Side-chain swaps in a nanobody against a winged helix-turn-helix regulator

The target is a winged helix-turn-helix transcriptional regulator from Pseudonocardiales.

Target sequence: MELQLDGHRLLVRGTPVHLPHKEFVILRQLMENAGRVVTRRELLDNAWGPDRTDARNYLEVHIRRLRTKIESNVDQPTRIRTVRGVGYVFDLPQDD

Starting nanobody, numbered sequentially along the chain: EVQLVESGGGLVQAGGSLRLSCVASGIILKGRLLAWYRQPPGNERDWVATIIRRNLAYADSVKGRFTVSRDNAKNTLYLQMNSLEPEDTATYYCWDEPKDIWGQGTLVTVSS

Computed backbone of the complex, before any changes:
Amino acid sequence: MELQLDGHRLLVRGTPVHLPHKEFVILRQLMENAGRVVTRRELLDNAWGPDRTDARNYLEVHIRRLRTKIESNVDQPTRIRTVRGVGYVFDLPQDD
Amino acid sequence: EVQLVESGGGLVQAGGSLRLSCVASGIILKGRLLAWYRQPPGNERDWVATIIRRNLAYADSVKGRFTVSRDNAKNTLYLQMNSLEPEDTATYYCWDEPKDIWGQGTLVTVSS
């Protein structure tokens, strides 16, 4: 699956896909940090602002929605992967 | 069937080095998201390092001192720990993201 952010749009294999604002912000942060673990706190702060103690459930829902749109199998994600107890990592296609 | 077995822990003086090993059976580690965690005495399990393909990530507290690596021929994940500090004292665990399984842990004690 080929993903591209171009001018505030998400392209999945060249086809535009609608992303609500929070989904776009989360995905952009993950893709900008591809290969690096982005903590739940970092994602929450960037998308909802600091000091939101009640936003944890929102993040998990948005990650699920993103996976539905970009993963071939949401039960076995290969792009947006979870690092248990920490956050998420955007996995790049294997390169060489 | 699927097992992760950590080893290499022990007692070491501050400033010293240790290399931890995590040997896998029942799965092939190549290409998987794998991580090291540690649990200090009386505390919760904290993330230490992650390896996925050629990408490495580290907790801020261990950057520059710890290195995660994988030997595909030996099906083994390693954690090289240098410049150890008493605050690194913990039981260290390896974790396999696809199966959500843990090893039994290996204790590292760093004395001053």

All structures and binding effects described here are computed predictions, not measurements.

Problem: Assess whether asparagine in place of both Ala57 and Glu97 in the starting nanobody, the first baseline, damages binding.

Solution: It does; predicted binding suffers badly. Ala57 in CDR2 only grazes target Gly35 and Val37, while Glu97 in CDR3 forms a salt bridge with target Arg81. Asparagine is larger than the first and lacks the charge of the second. The variant finds no reliable binding mode, and either swap could be responsible.

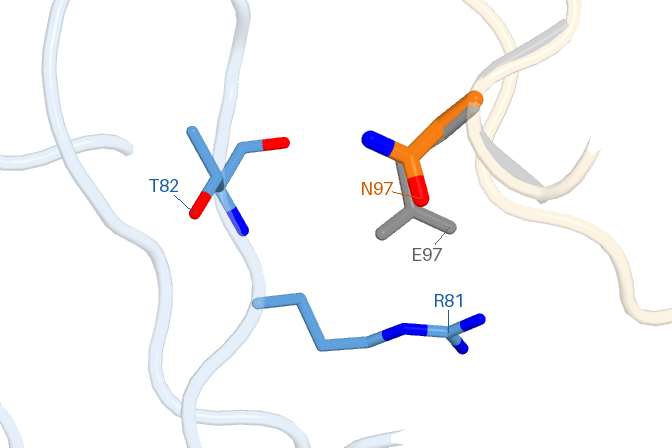
Asparagine in place of Glu97, overlaid on the baseline pose near target Arg81 and Thr82, with the old side chain gray, the new one orange and the target blue. Throughout, dashed lines are the polar contacts of just the one model drawn; the text follows the consensus of the predictions, so the two can differ.

Problem: Do glycine in place of Asn55 and asparagine in place of Asp100 compromise recognition of the target?

Solution: Yes, predicted recognition is severely compromised. Asn55 in CDR2 rests against target Gly35, and Asp100 in CDR3 pairs with target Arg84. One swap removes a side chain and the other a charge, and either may explain why the model cannot place this variant with confidence.

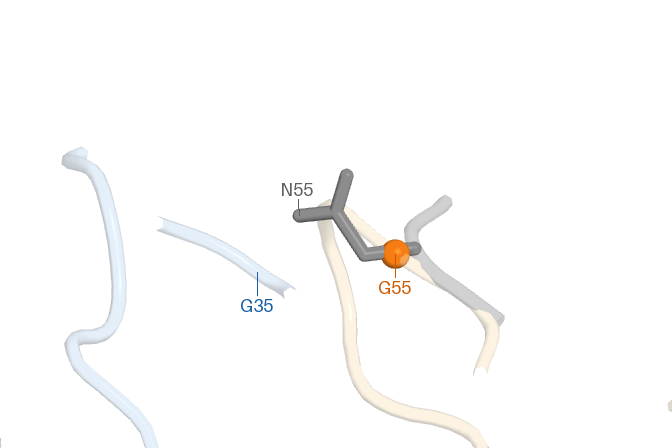
Glycine in place of Asn55, overlaid on the baseline pose near target Gly35.

Problem: Summarise the binding consequence of asparagine in place of Arg53.

Solution: Greatly reduced binding is predicted. Arg53 in CDR2 forms a salt bridge with target Asp91, despite lying near the like-charged target Arg81. This single swap leaves no convincing complex, perhaps because short, neutral asparagine is a poor partner for the aspartate.

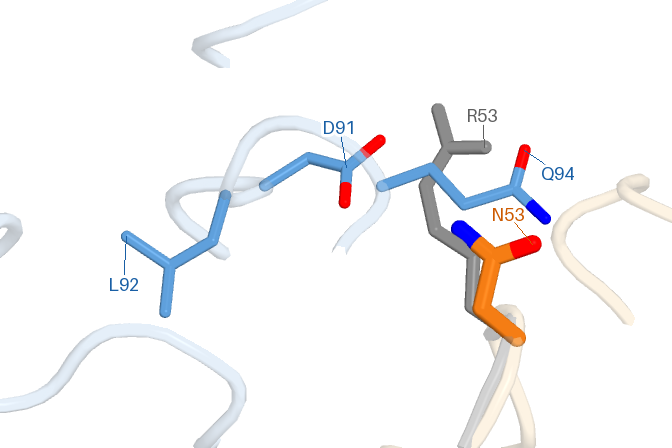
Asparagine in place of Arg53, overlaid on the baseline pose near target Asp91, Leu92 and Gln94.

Problem: Does leucine in place of Trp95 make the nanobody bind better?

Solution: No, it is predicted to bind far worse, with no dependable docking position. Trp95 in CDR3 lies against target Val83 and Arg84. Leucine is also hydrophobic, so the loss suggests that this spot needs the broad, flat surface of the indole ring.

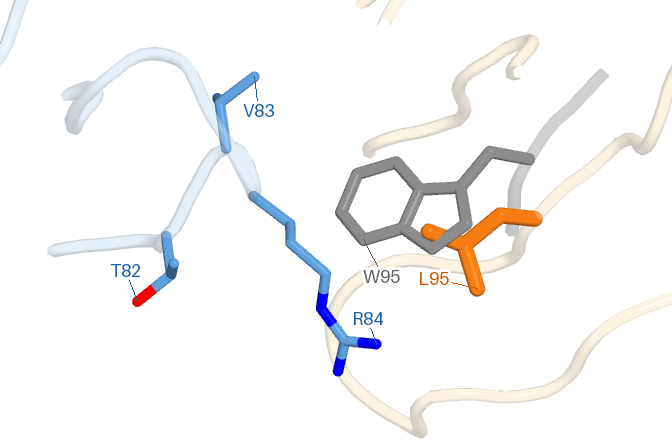
Leucine in place of Trp95, with target Thr82, Val83 and Arg84.

Problem: Assess whether asparagine in place of Thr50 and Arg54, arginine in place of Ile52 and valine in place of Pro98 together damage binding.

Solution: They do; modelled binding falls sharply, and the variant has no clear placement. Arg54 and Pro98 only brush the target, but in CDR2 Thr50 sits against target Val37 and Ile52 against target Asp91. More polar side chains may spoil that packing, though the four effects cannot be separated.

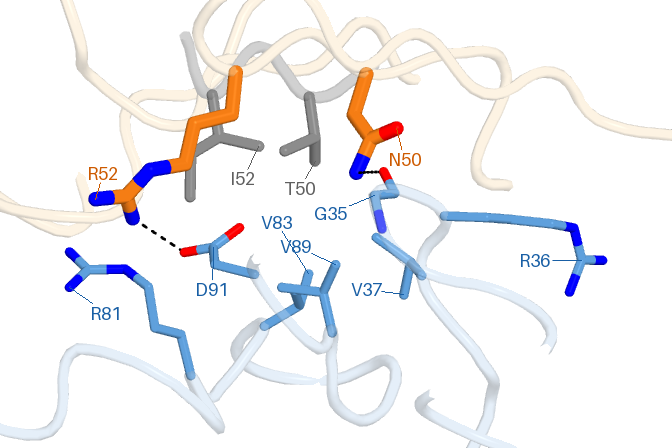
Arginine in place of Ile52 and asparagine in place of Thr50, with target Val37, Val89 and Asp91.

Problem: Do valine in place of Thr50, leucine in place of Ile52, histidine in place of Arg53 and arginine in place of Pro98 compromise recognition?

Solution: No, predicted recognition improves, and this variant becomes the baseline. Val50 keeps the contact with target Val37, and Leu52 touches target Val89 as well as Asp91. His53 trades the salt bridge to target Asp91 for a hydrogen bond and leans on target Gln94. Arg98 brings a like charge near target Arg81. Better hydrophobic packing plausibly outweighs that repulsion, but no one swap can be credited.

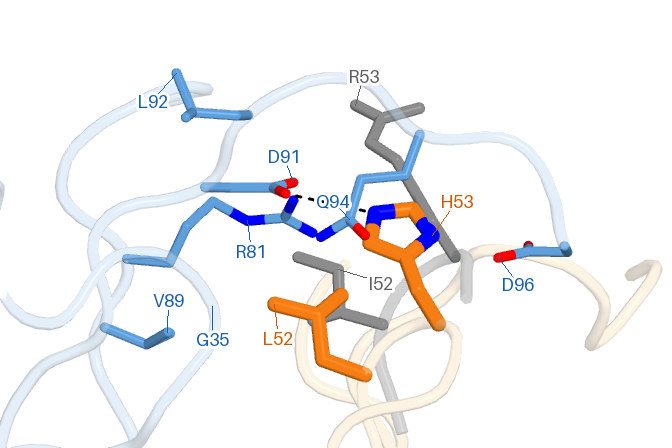
Histidine in place of Arg53 and leucine in place of Ile52, with target Val89, Asp91 and Gln94.

Problem: Summarise the binding consequence of lysine in place of Arg54, methionine in place of Asn55, glutamine in place of Trp95 and phenylalanine in place of Arg98.

Solution: Much weaker binding is expected, with no credible complex. Arg54 hardly meets the target, and Arg98 sits beside a like charge. The likelier costs are losing Asn55's hydrogen bond to the target Gly35 backbone and losing Trp95, whose replacement was already damaging alone.

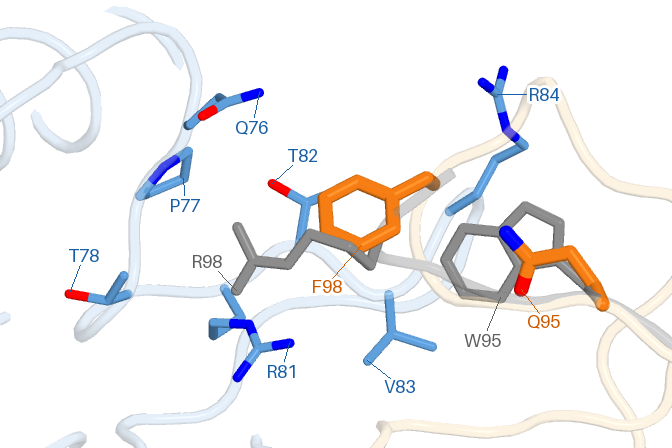
Phenylalanine in place of Arg98 and glutamine in place of Trp95, overlaid on the baseline pose near target Arg81, Val83 and Arg84.

Problem: Do arginine in place of Leu33 and lysine in place of Glu97 make the nanobody bind better?

Solution: No, predicted binding is far worse, and no trustworthy arrangement emerges. Leu33 in CDR1 nestles against target Val83 and Val89, a poor setting for a charge. Lysine at 97 would turn the attraction to target Arg81 into repulsion. Either could be enough.

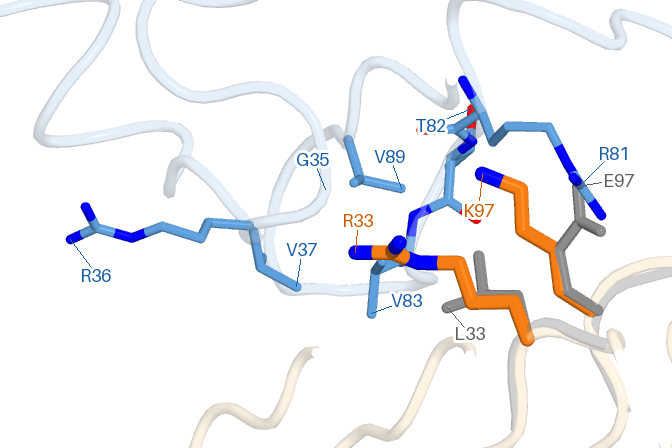
Arginine in place of Leu33 and lysine in place of Glu97, overlaid on the baseline pose near target Arg81, Val83 and Val89.

Problem: Assess whether arginine in place of His53 and glutamine in place of Glu97 damage binding.

Solution: They don't; predicted binding is about the same, and the baseline stays. Arg53 restores the salt bridge to target Asp91 but gives up the contact with target Gln94. Gln97 still lies against target Arg81 without a salt bridge, and Arg98 is no longer close to that like charge. Gains and losses may cancel.

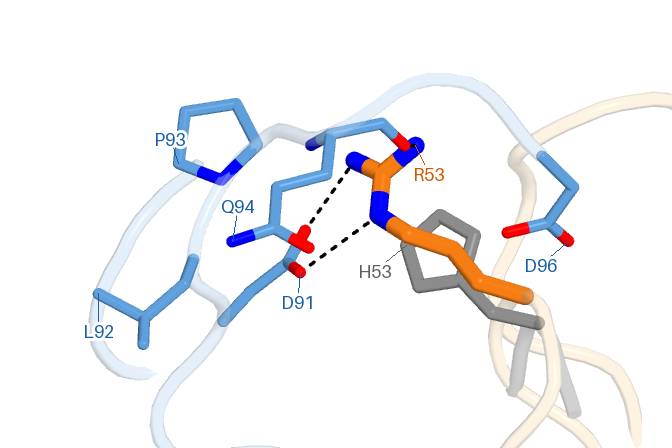
Arginine in place of His53, with target Asp91 and Gln94.

Problem: Do serine in place of Gly31 and alanine in place of Val50 compromise recognition?

Solution: No, predicted recognition is essentially unaffected, and neither swap is kept. Ser31 in CDR1 adds a hydrogen bond to target Asp96 where glycine had no lasting contact. Ala50 loses touch with target Val37, while framework Trp47 picks up target Val83. The new contacts may offset the lost one.

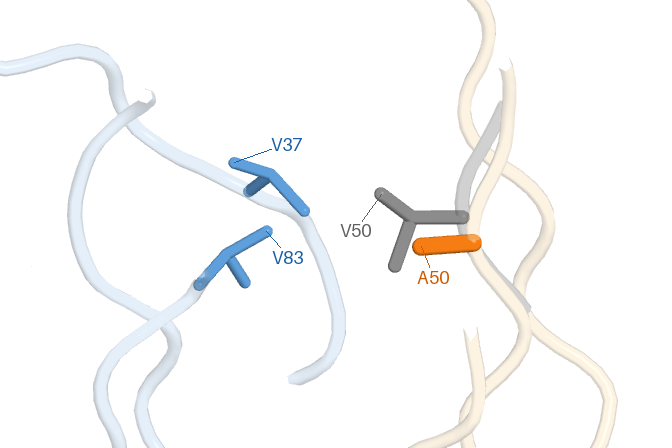
Alanine in place of Val50, with target Val37 and Val83.

Problem: Summarise the binding consequence of tyrosine in place of His53 and serine in place of Arg98.

Solution: Predicted binding is greatly reduced, and the variant's position is unresolved. His53 hydrogen-bonds to target Asp91 and touches target Gln94, and bulkier tyrosine may not fit there. Serine removes a like charge near target Arg81, so the contacts suggest no cost at 98, though one cannot be excluded.

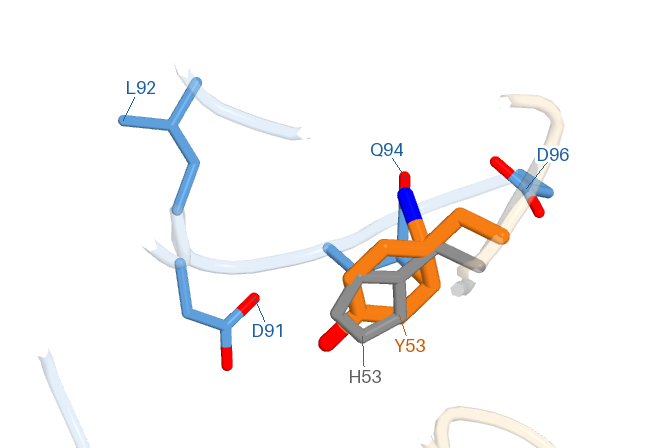
Tyrosine in place of His53, with target Asp91, Leu92 and Gln94.

Problem: Do phenylalanine in place of Leu52 and arginine in place of His53 make the nanobody bind better?

Solution: Yes, predicted binding goes up, and both swaps enter the baseline. Phe52 keeps target Val89 and Asp91 and also reaches target Gly35. Arg53 exchanges histidine's contacts for the salt bridge to target Asp91, and the nanobody's Asn55 now touches target Arg36. The larger ring probably fills this surface better, but the gain belongs to the pair.

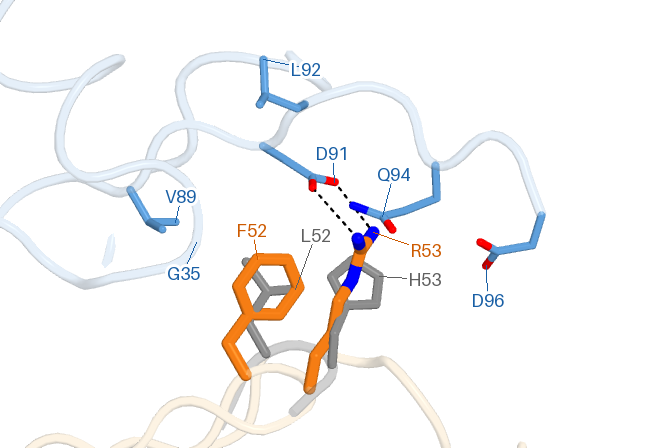
Phenylalanine in place of Leu52 and arginine in place of His53, with target Gly35, Val89 and Asp91.

Problem: Assess whether serine in place of Ala57 damages binding.

Solution: It doesn't; modelled binding improves, and Ser57 joins the baseline. Alanine made no steady contact here, whereas serine rests on target Val37 and hydrogen-bonds to its backbone. Framework Trp47 also gains contact with that valine, although Asn55 loses its hydrogen bond to target Gly35. A small hydroxyl group appears well suited to this stretch of backbone.

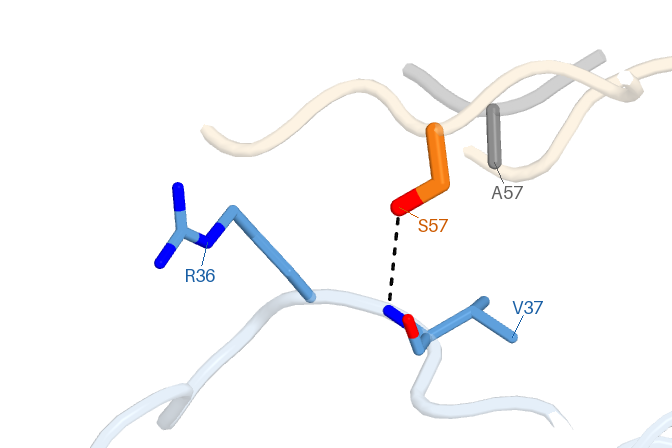
Serine in place of Ala57, with target Arg36 and Val37.

Problem: Do leucine in place of Phe52, glycine in place of Arg54, threonine in place of Ser57 and glutamine in place of Glu97 compromise recognition?

Solution: Yes, predicted recognition is compromised, so the baseline stands. Leu52 no longer reaches target Gly35, and Trp47 loses target Val37. Gln97 replaces the salt bridge with hydrogen bonds to target Arg81 and the Thr82 backbone. Thr57 keeps serine's contacts, and position 54 has no steady contact either way. Reduced packing is a plausible, unproven cause.

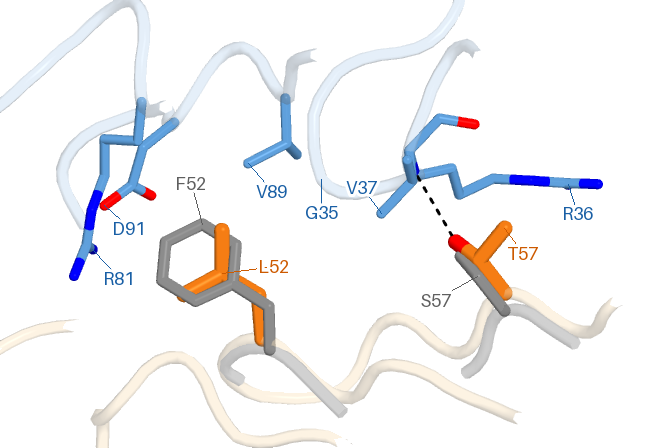
Leucine in place of Phe52 and threonine in place of Ser57, with target Gly35, Val37 and Val89.

Problem: Summarise the binding consequence of tyrosine in place of Leu33 and Arg98, asparagine in place of Phe52 and serine in place of Asp100.

Solution: A large drop in binding is predicted, with no well-defined complex. Tyrosine may crowd Leu33's site against target Arg81, Val83 and Val89. Asparagine removes the ring covering target Gly35, Val89 and Asp91, and serine cannot form the salt bridge to target Arg84. Any of these could outweigh relief of the repulsion at 98.

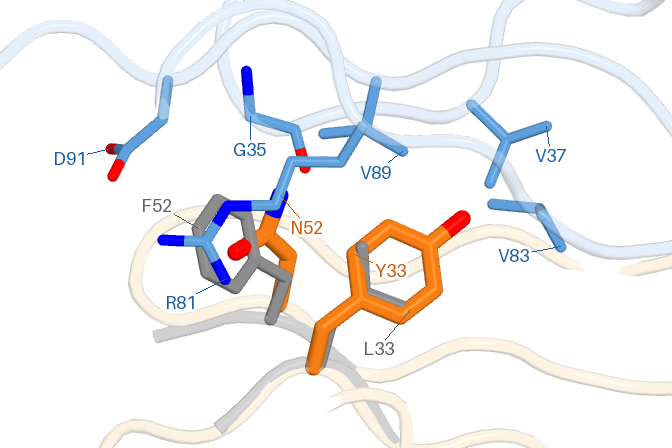
Tyrosine in place of Leu33 and asparagine in place of Phe52, overlaid on the baseline pose near target Val83, Val89 and Asp91.

Problem: Do serine in place of Val50 and Trp95, isoleucine in place of Asn55 and glutamine in place of Arg98 make the nanobody bind better?

Solution: No, it is expected to bind far worse, and its placement is uncertain. The serines shrink the side chains meeting target Val37, Val83 and Arg84, while isoleucine alters the contact with target Gly35 and Arg36. Glutamine removes a like charge near target Arg81. Losing Trp95 is again the leading suspect.

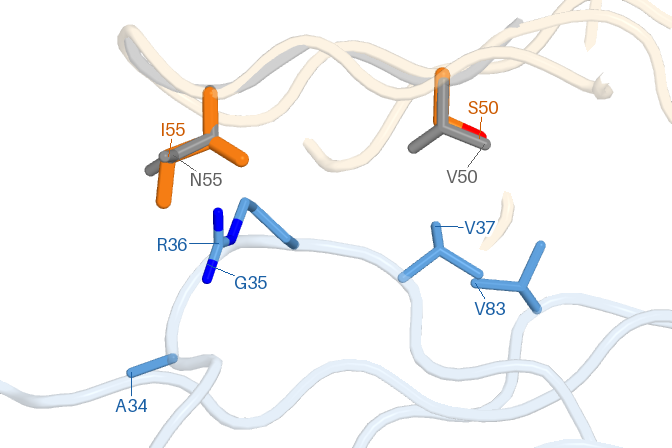
Isoleucine in place of Asn55 and serine in place of Val50, overlaid on the baseline pose near target Gly35, Arg36 and Val37.

The best design overall is the baseline carrying Val50, Phe52, Ser57 and Arg98, with Arg53 restored. It is predicted to bind far better than the starting nanobody, and its modelled interface is moderately confident.

Final sequence: EVQLVESGGGLVQAGGSLRLSCVASGIILKGRLLAWYRQPPGNERDWVAVIFRRNLSYADSVKGRFTVSRDNAKNTLYLQMNSLEPEDTATYYCWDERKDIWGQGTLVTVSS

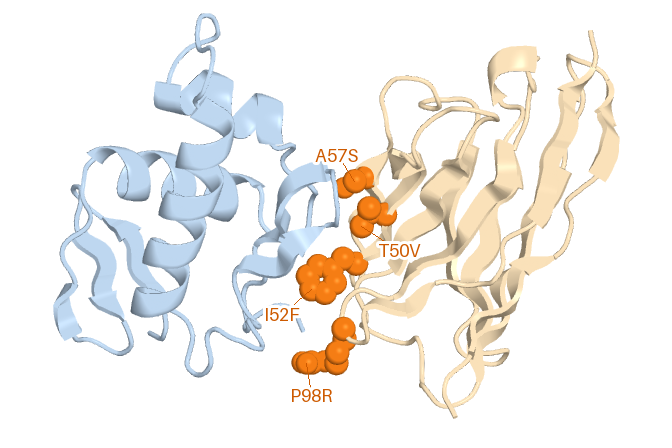
The final complex, with the target pale blue, the nanobody pale orange and side chains that differ from the start as orange spheres.

For this target, the predictions favor hydrophobic cover over target Val37, Val83, Val86 and Val89, supplied by Leu33, Trp47, Val50, Phe52 and Trp95. Framework Tyr37 and Trp102 add contacts at target Arg84. Around this surface they favor arginine at 53 facing target Asp91, acidic side chains at 97 and 100 facing target Arg81 and Arg84, Asn55 against target Gly35 and Arg36, and serine at 57 for the target Val37 backbone. Histidine at 53, alanine at 50 and glutamine at 97 are tolerated in some combinations, and Arg98 has no demonstrated benefit of its own.

The clearest predicted losses to avoid come from shrinking Trp95 or putting asparagine at 53. Charged or strongly polar side chains at 33 and 52, and a positive charge at 97, also look unfavorable, though these appear only alongside other swaps.